Designing a nanobody against a DUF6759 protein

The target was a DUF6759 domain-containing protein from Chryseobacterium.

Target sequence: MNPAAQTEREYQALIKTYKPETTDVLNSLLNDSSNSPNVSVSVENKSNCNMVLTISGNNYFKKIPIAANKTGSAMVPKNQNYNLSGMLCNSVYQKTKYIAGSFSIKLSN

Starting nanobody, numbered sequentially like the target: EVQLVESGGGLVQTGDSLRLSCAASGSISGILVSAWFRQAPGKQRELVARVFSDGETSYADFAKVRFTISRDTAKQTVYLQMSSLRPEDTAVYYCAVIRNFNLYWGQGTQVTVSS

This is the structural model for those sequences.
């Protein structure tokens, strides 16, 4: 099974139980409070394939299903390093980022 | 790109009403939240009111009774109706939207409430 097919299986399984953090992310973007312990991460999937984004950091791990041509988002504890990874169709995406404020990225294939 | 233009500010007296408008143009599909903020001299910018794309609204405590946010989707315009204005409402009022989880700001409109 190729990586894109494995990703699609994982996506379909994850979407059955995933609870979006959309309201919390929107409130965080509007409030921009330096006193909040969490900030938002938003990732736009500009591909025609569903993807699963893995966000891992110190005492934090989450997998986010992101449909083709849609944006996924989550709240993460601020002021630490994160590894962001996933398959964008048949391409590997991986980035290490210190996140101290709201972070947004667009991924395309 | 979303462009936001606020209007309706001005100098008014305590007790007056004023309606602010925020016209959105450009790439306006995918707006998830529209909001009004204000910033008084020497203070941090603070949320006044917001409306989600499904029509649900929320307000800061100081605004709950006296201010109303509304949206005209045909005109792509968001309004802030302010009543019973007080000198402490004096501020630059900013329109903001979140489109595809990116925050966009207008240039602001001055509201000055004299006693």
């Amino acid at each position: 099974m190729n990586p894109a097919a494995q990703t699609e299986r994982e996506y379909q399984a994850l979407i059955k139980t995933y609870k979006p953090e959309t309201t919390d992310v929107l409130n965080s973007l509007l409030n921009d409070s330096s006193n909040s312990p969490n900030v938002s991460v938003s990732v736009e999937n500009k591909s025609n394939c569903n993807m699963v984004l893995t966000i891992s950091g110190n005492n934090y791990f989450k997998k986010i299903p992101i449909a083709a041509n849609k944006t996924g988002s989550a709240m993460v504890p601020k002021n630490q390093n994160y590894n962001l990874s996933g398959m964008l169709c048949n391409s590997v995406y991986q980035k290490t980022k210190y996140i101290a404020g709201s972070f947004s990225i667009k991924l395309s294939n | 790109e979303v462009q936001l233009v606020e209007s309706g500010g001005g100098l008014v007296q305590t007790g007056d009403s004023l309606r602010l408008s925020c016209a959105a143009s450009g790439s306006i599909s995918g707006i998830l939240v529209s909001a009004w903020f204000r910033q008084a001299p020497g203070k941090q910018r603070e949320l006044v009111a917001r409306v989600f794309s499904d029509g649900e609204t929320s307000y800061a405590d100081f605004a709950k009774v006296r201010f109303t946010i509304s949206r005209d989707t045909a005109k792509q315009t968001v309004y802030l109706q302010m009543s019973s204005l007080r000198p402490e409402d004096t501020a630059v009022y900013y329109c903001a939207v979140i489109r595809n989880f990116n925050l966009y700001w207008g240039q602001g409109t001055q509201v000055t409430v004299s006693s």

All structures and effects on binding were computed from a model of the interface, and none were measured.

1. The predicted effect of the binder substitutions F52W and F101L was much weaker binding. F52, in CDR2, had rested on target L26. F101, in CDR3, had spanned the target's helical residues T22, V25, L26 and L29 and its strand residues S42, T71 and S73. The variant had no reliable bound structure. Leucine may have covered too little of that surface, or tryptophan may have crowded L26. The starting design remained the running best.

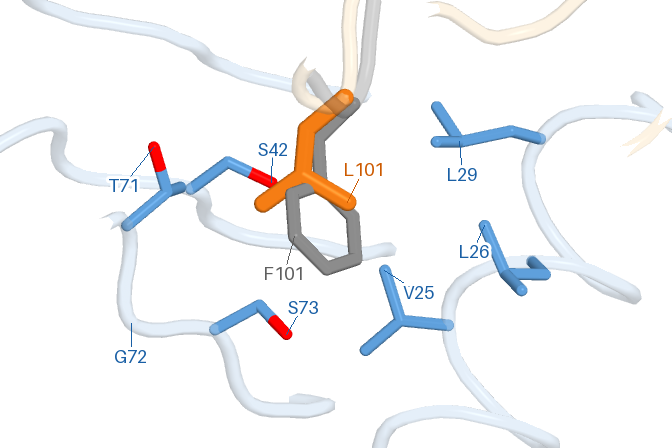
F101L overlaid on the earlier pose near target V25, L26, L29, S42, T71 and S73, with the old side chain gray, the new one orange and target residues blue. Only one of the repeated predictions is pictured each time, with dashes for its possible hydrogen bonds; the text goes by what most predictions agree on, which may be fewer bonds.

2. In the computational screen, I28T in CDR1 and E56S in CDR2 were together predicted to weaken binding greatly. Neither original residue had touched the target steadily, yet the variant could not be placed with confidence. The contacts did not explain this, and the pair was dropped.

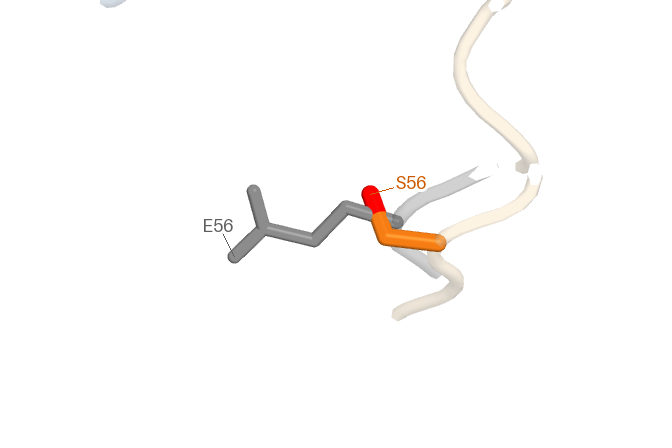
E56S, with no target residue close enough to draw.

3. The L32Y and F101Y variant was set against the running best, and its predicted binding was far inferior. Binder L32, in CDR1, had lain against target L26, and its replacement was bulkier. Tyrosine at 101 kept the ring but added a hydroxyl, which is costly to bury without a partner. Either could explain why no dependable pose emerged.

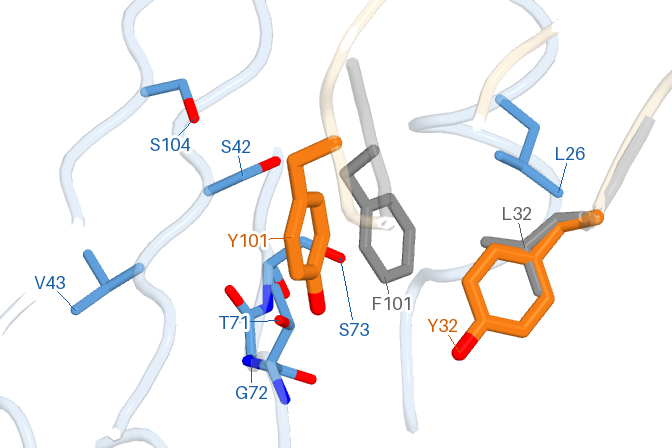
F101Y and L32Y overlaid on the earlier pose near target L26, S42, T71, S73 and S104.

4. Once R50T and F101Q were made, the binder was expected to grip far more loosely. Its R50, in CDR2, had hydrogen-bonded to target N27 and leaned on L30. Threonine was probably too short to do both, while glutamine put a polar amide in place of the broad F101 ring. The binding mode became uncertain.

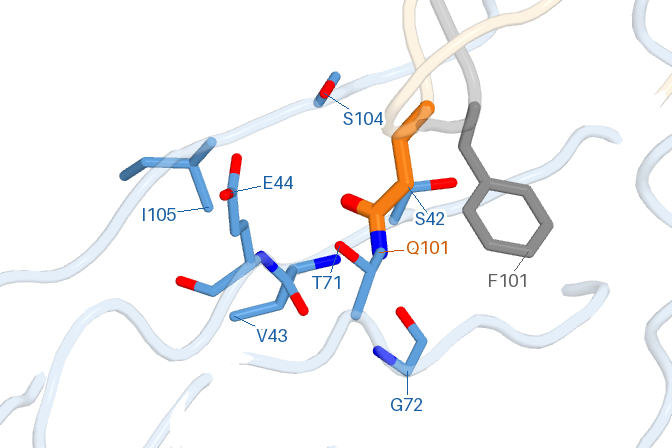
F101Q overlaid on the earlier pose near target S42, E44, T71 and S104.

5. The modelled effect of F101L with N102T was a severe weakening of binding. Binder N102, in CDR3, had hydrogen-bonded to S104 on a target strand. Threonine can also form such bonds, but has less reach. As with the earlier F101L variant, no convincing complex formed, which cast suspicion on the shared leucine without isolating it.

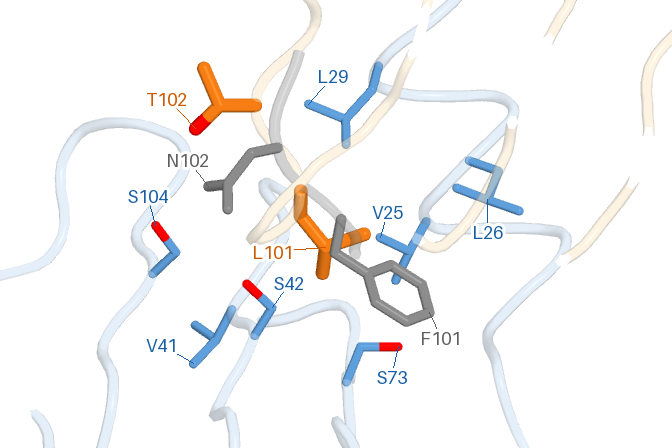
F101L and N102T near target V25, L26, L29, S42, S73 and S104.

6. The screen predicted that I98P, F101I and N102D, all in CDR3, would sharply weaken binding. Binder I98 had nestled against target L26, L29 and L30. Proline constrained the backbone, isoleucine replaced the ring at 101, and aspartate added a charge at the position that had bonded to target S104. Any of these might have cost the variant its well-defined pose.

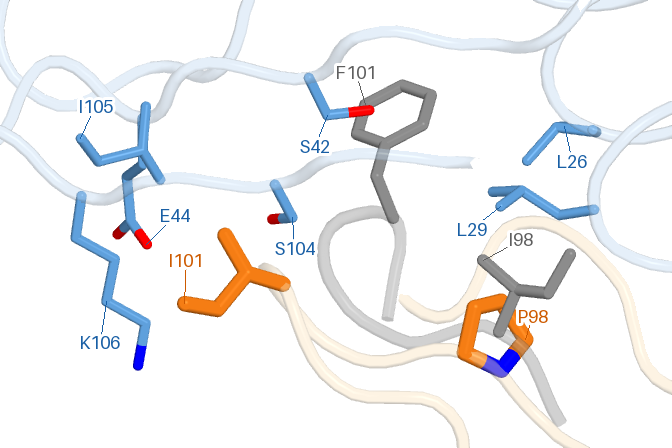
F101I and I98P overlaid on the earlier pose near target L26, L29, S42, E44 and S104.

7. Set against the running best, the R99E and N102Q variant was superior in predicted binding. Binder position 99, in CDR3, had no steady target contact with either charge. Q102 kept the hydrogen bond to target S104, and the unchanged binder N100 gained one to target E44. The longer amide or the charge reversal may have let the loop settle more favorably. This variant became the running best.

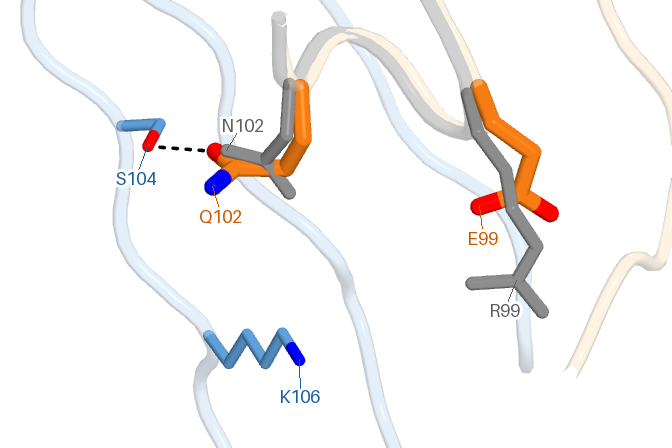
N102Q and R99E near target S104 and K106.

8. With F52L and F101Q in place, the modelled grip was far looser. The binder gave up two aromatic rings, one on target L26 and one bridging the target's helix and strands, and no trustworthy pose remained. Smaller side chains plausibly left those surfaces poorly covered.

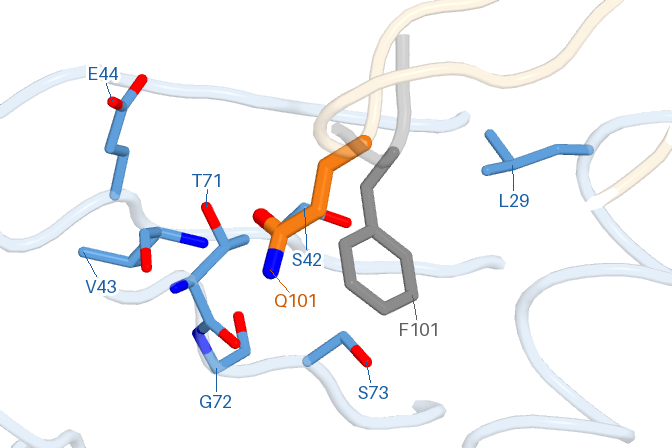
F101Q overlaid on the earlier pose near target L29, S42, E44, T71 and S73.

9. The expected effect of R50W and F101H was a large loss of binding. Tryptophan lacked the flexible, charged arm with which binder R50 had reached target N27. Histidine offered a ring at 101, but a smaller and more polar one, perhaps ill suited to target V25, L26 and L29. The model could not settle on a complex.

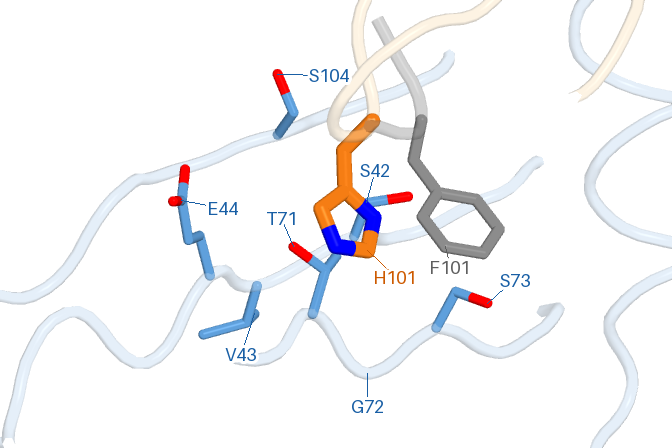
F101H overlaid on the earlier pose near target S42, E44, T71, S73 and S104.

10. In the screen, I28T and G30N in CDR1, with S58A in CDR2, were predicted to strengthen binding. None of these positions touched the target steadily before or after, but binder F52 gained a contact with target T23, suggesting an indirect shift in the loops. I28T had also appeared in variant 2, so it was evidently not harmful in every setting. All three substitutions entered the running best.

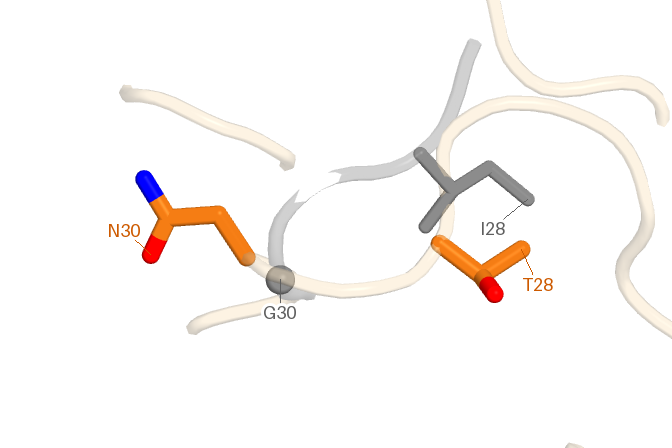
I28T and G30N, with no target residue close enough to draw.

11. The L32I and I98L variant was compared with the running best, and its computed binding was far inferior. Binder L32 had touched target L26, and I98 had touched L26, L29 and L30. Both substitutions preserved size and hydrophobicity and only moved a branch point, yet the pose became unreliable. This suggested that exact shape mattered at one or both positions.

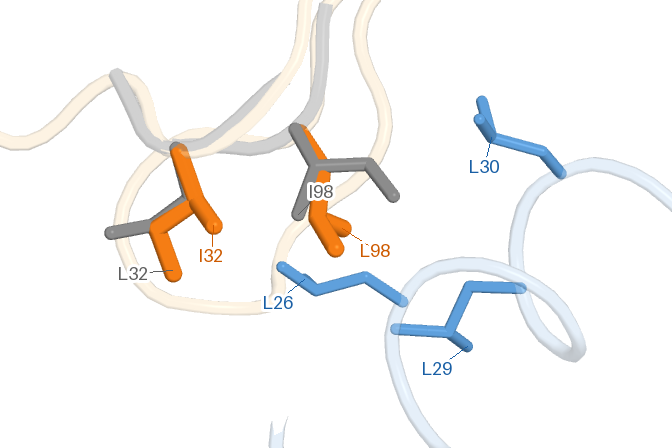
I98L and L32I overlaid on the earlier pose near target L26, L29 and L30.

12. Once L32P and Q102L were made, the binder was predicted to hold the target much more loosely. Its P32 only grazed target L26. L102, with no polar side-chain group, lost the hydrogen bond to target S104 and hardly reached that residue. Binder R50 also lost its bond to target N27. Both nonpolar and polar contacts had thinned, which probably accounted for the decline.

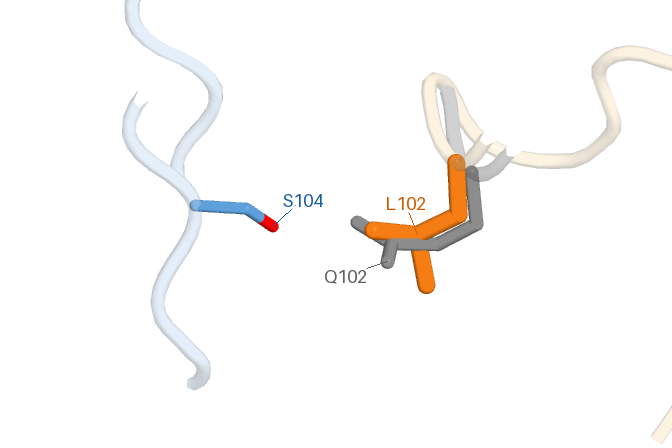
Q102L beside target S104.

13. The predicted result of R50Y and F101V was much weaker binding. Tyrosine placed a rigid ring where binder R50 had met target N27 and L30, and valine was presumably too small to span the target's helix and strands. No credible bound structure was found.

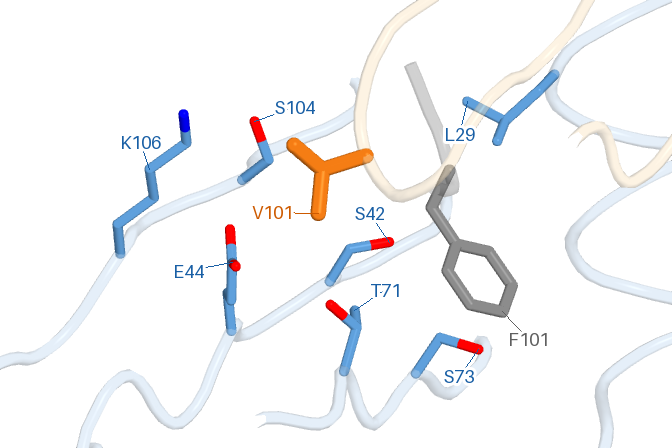
F101V overlaid on the earlier pose near target L29, S42, E44, T71, S73 and S104.

14. The screen predicted that V33L and A35I in CDR1, with N100Y in CDR3, would weaken binding greatly. In the running best, V33 lay on target L26 and L30, A35 just brushed L30, and N100 hydrogen-bonded to target T71. All three side chains grew, and the pose became doubtful. Crowding at the helix or loss of the amide could have been responsible.

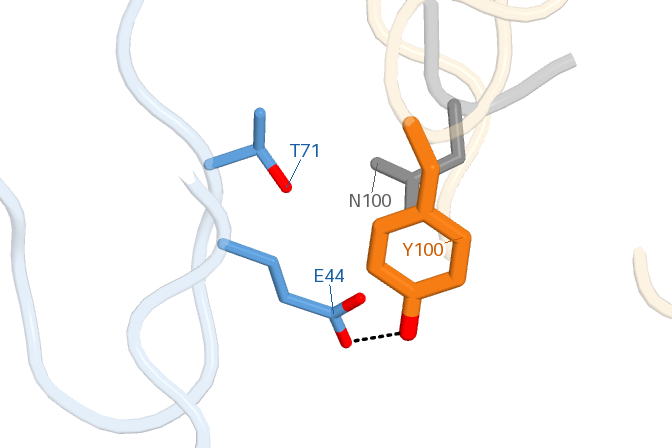
N100Y near target E44 and T71.

15. Against the running best, the L32F and F101T variant showed far inferior predicted binding. A rigid ring replaced the leucine that had fitted against target L26, while a small polar residue replaced the binder's most extensive contact. Crowding at 32 or a gap at 101 may explain why the model could not position the binder reliably.

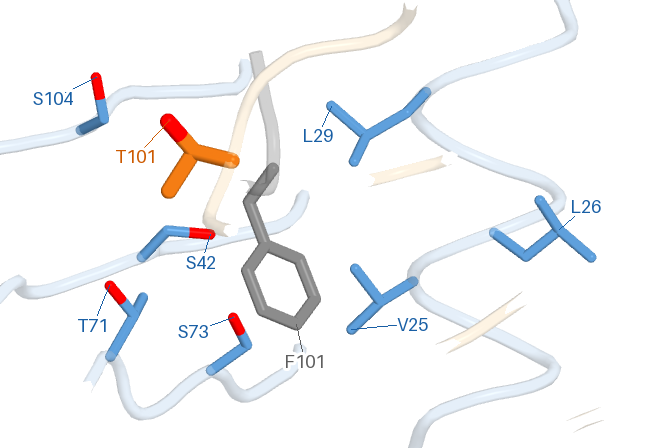
F101T near target V25, L26, L29, S42, T71, S73 and S104.

16. With V33A and E56D made, the binder was expected to grip more tightly. Its V33 had contacted target L26 and L30, whereas A33 only skimmed L30. Position 56 still made no steady contact and, unlike in variant 2, kept its negative charge. Binder R50 lost its bond to target N27, and F52 lost its contact with T23. These losses did not explain the gain, although alanine may have eased a tight fit. Both substitutions were kept.

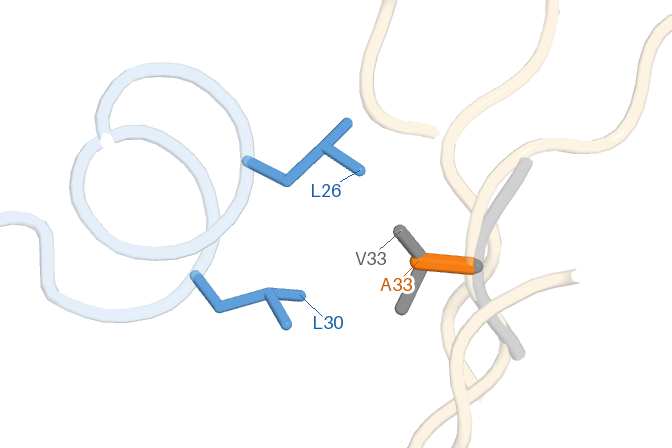
V33A near target L26 and L30.

That last variant was the overall best, with a confidently modelled interface and far better predicted binding than the start. It carried I28T, G30N, V33A, E56D, S58A, R99E and N102Q.

Final sequence: EVQLVESGGGLVQTGDSLRLSCAASGSTSNILASAWFRQAPGKQRELVARVFSDGDTAYADFAKVRFTISRDTAKQTVYLQMSSLRPEDTAVYYCAVIENFQLYWGQGTQVTVSS

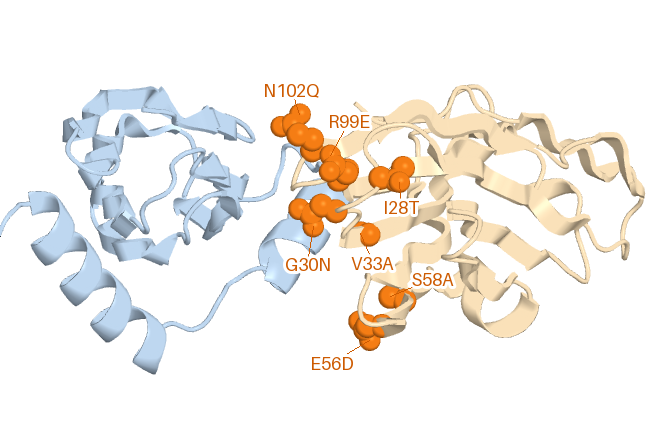
The whole final complex, with the target pale blue, the binder pale orange and the side chains that differ from the start as orange spheres.

The predictions favored a close hydrophobic fit to the target's helical leucines. Binder L32 and F52 covered L26, framework F37 and the long side chain of R50 covered L30, and I98 met L26, L29 and L30. Phenylalanine at binder position 101 joined target T22, V25 and L26 to S42, T71 and S73. On the target's strands, amides were favored, with binder N100 hydrogen-bonding to E44 and T71, and Q102 to S104.

The models argued against replacing binder L32, R50, F52, I98 or F101, even with similar residues, and against a nonpolar side chain at 102 or added bulk at 33, 35 and 100. Because substitutions always came in groups, these cautions were inferences about each position. The predicted gains came from variants that left those five core residues in place, kept an amide at 102, allowed a small side chain at 33 and adjusted loop positions with no steady target contact.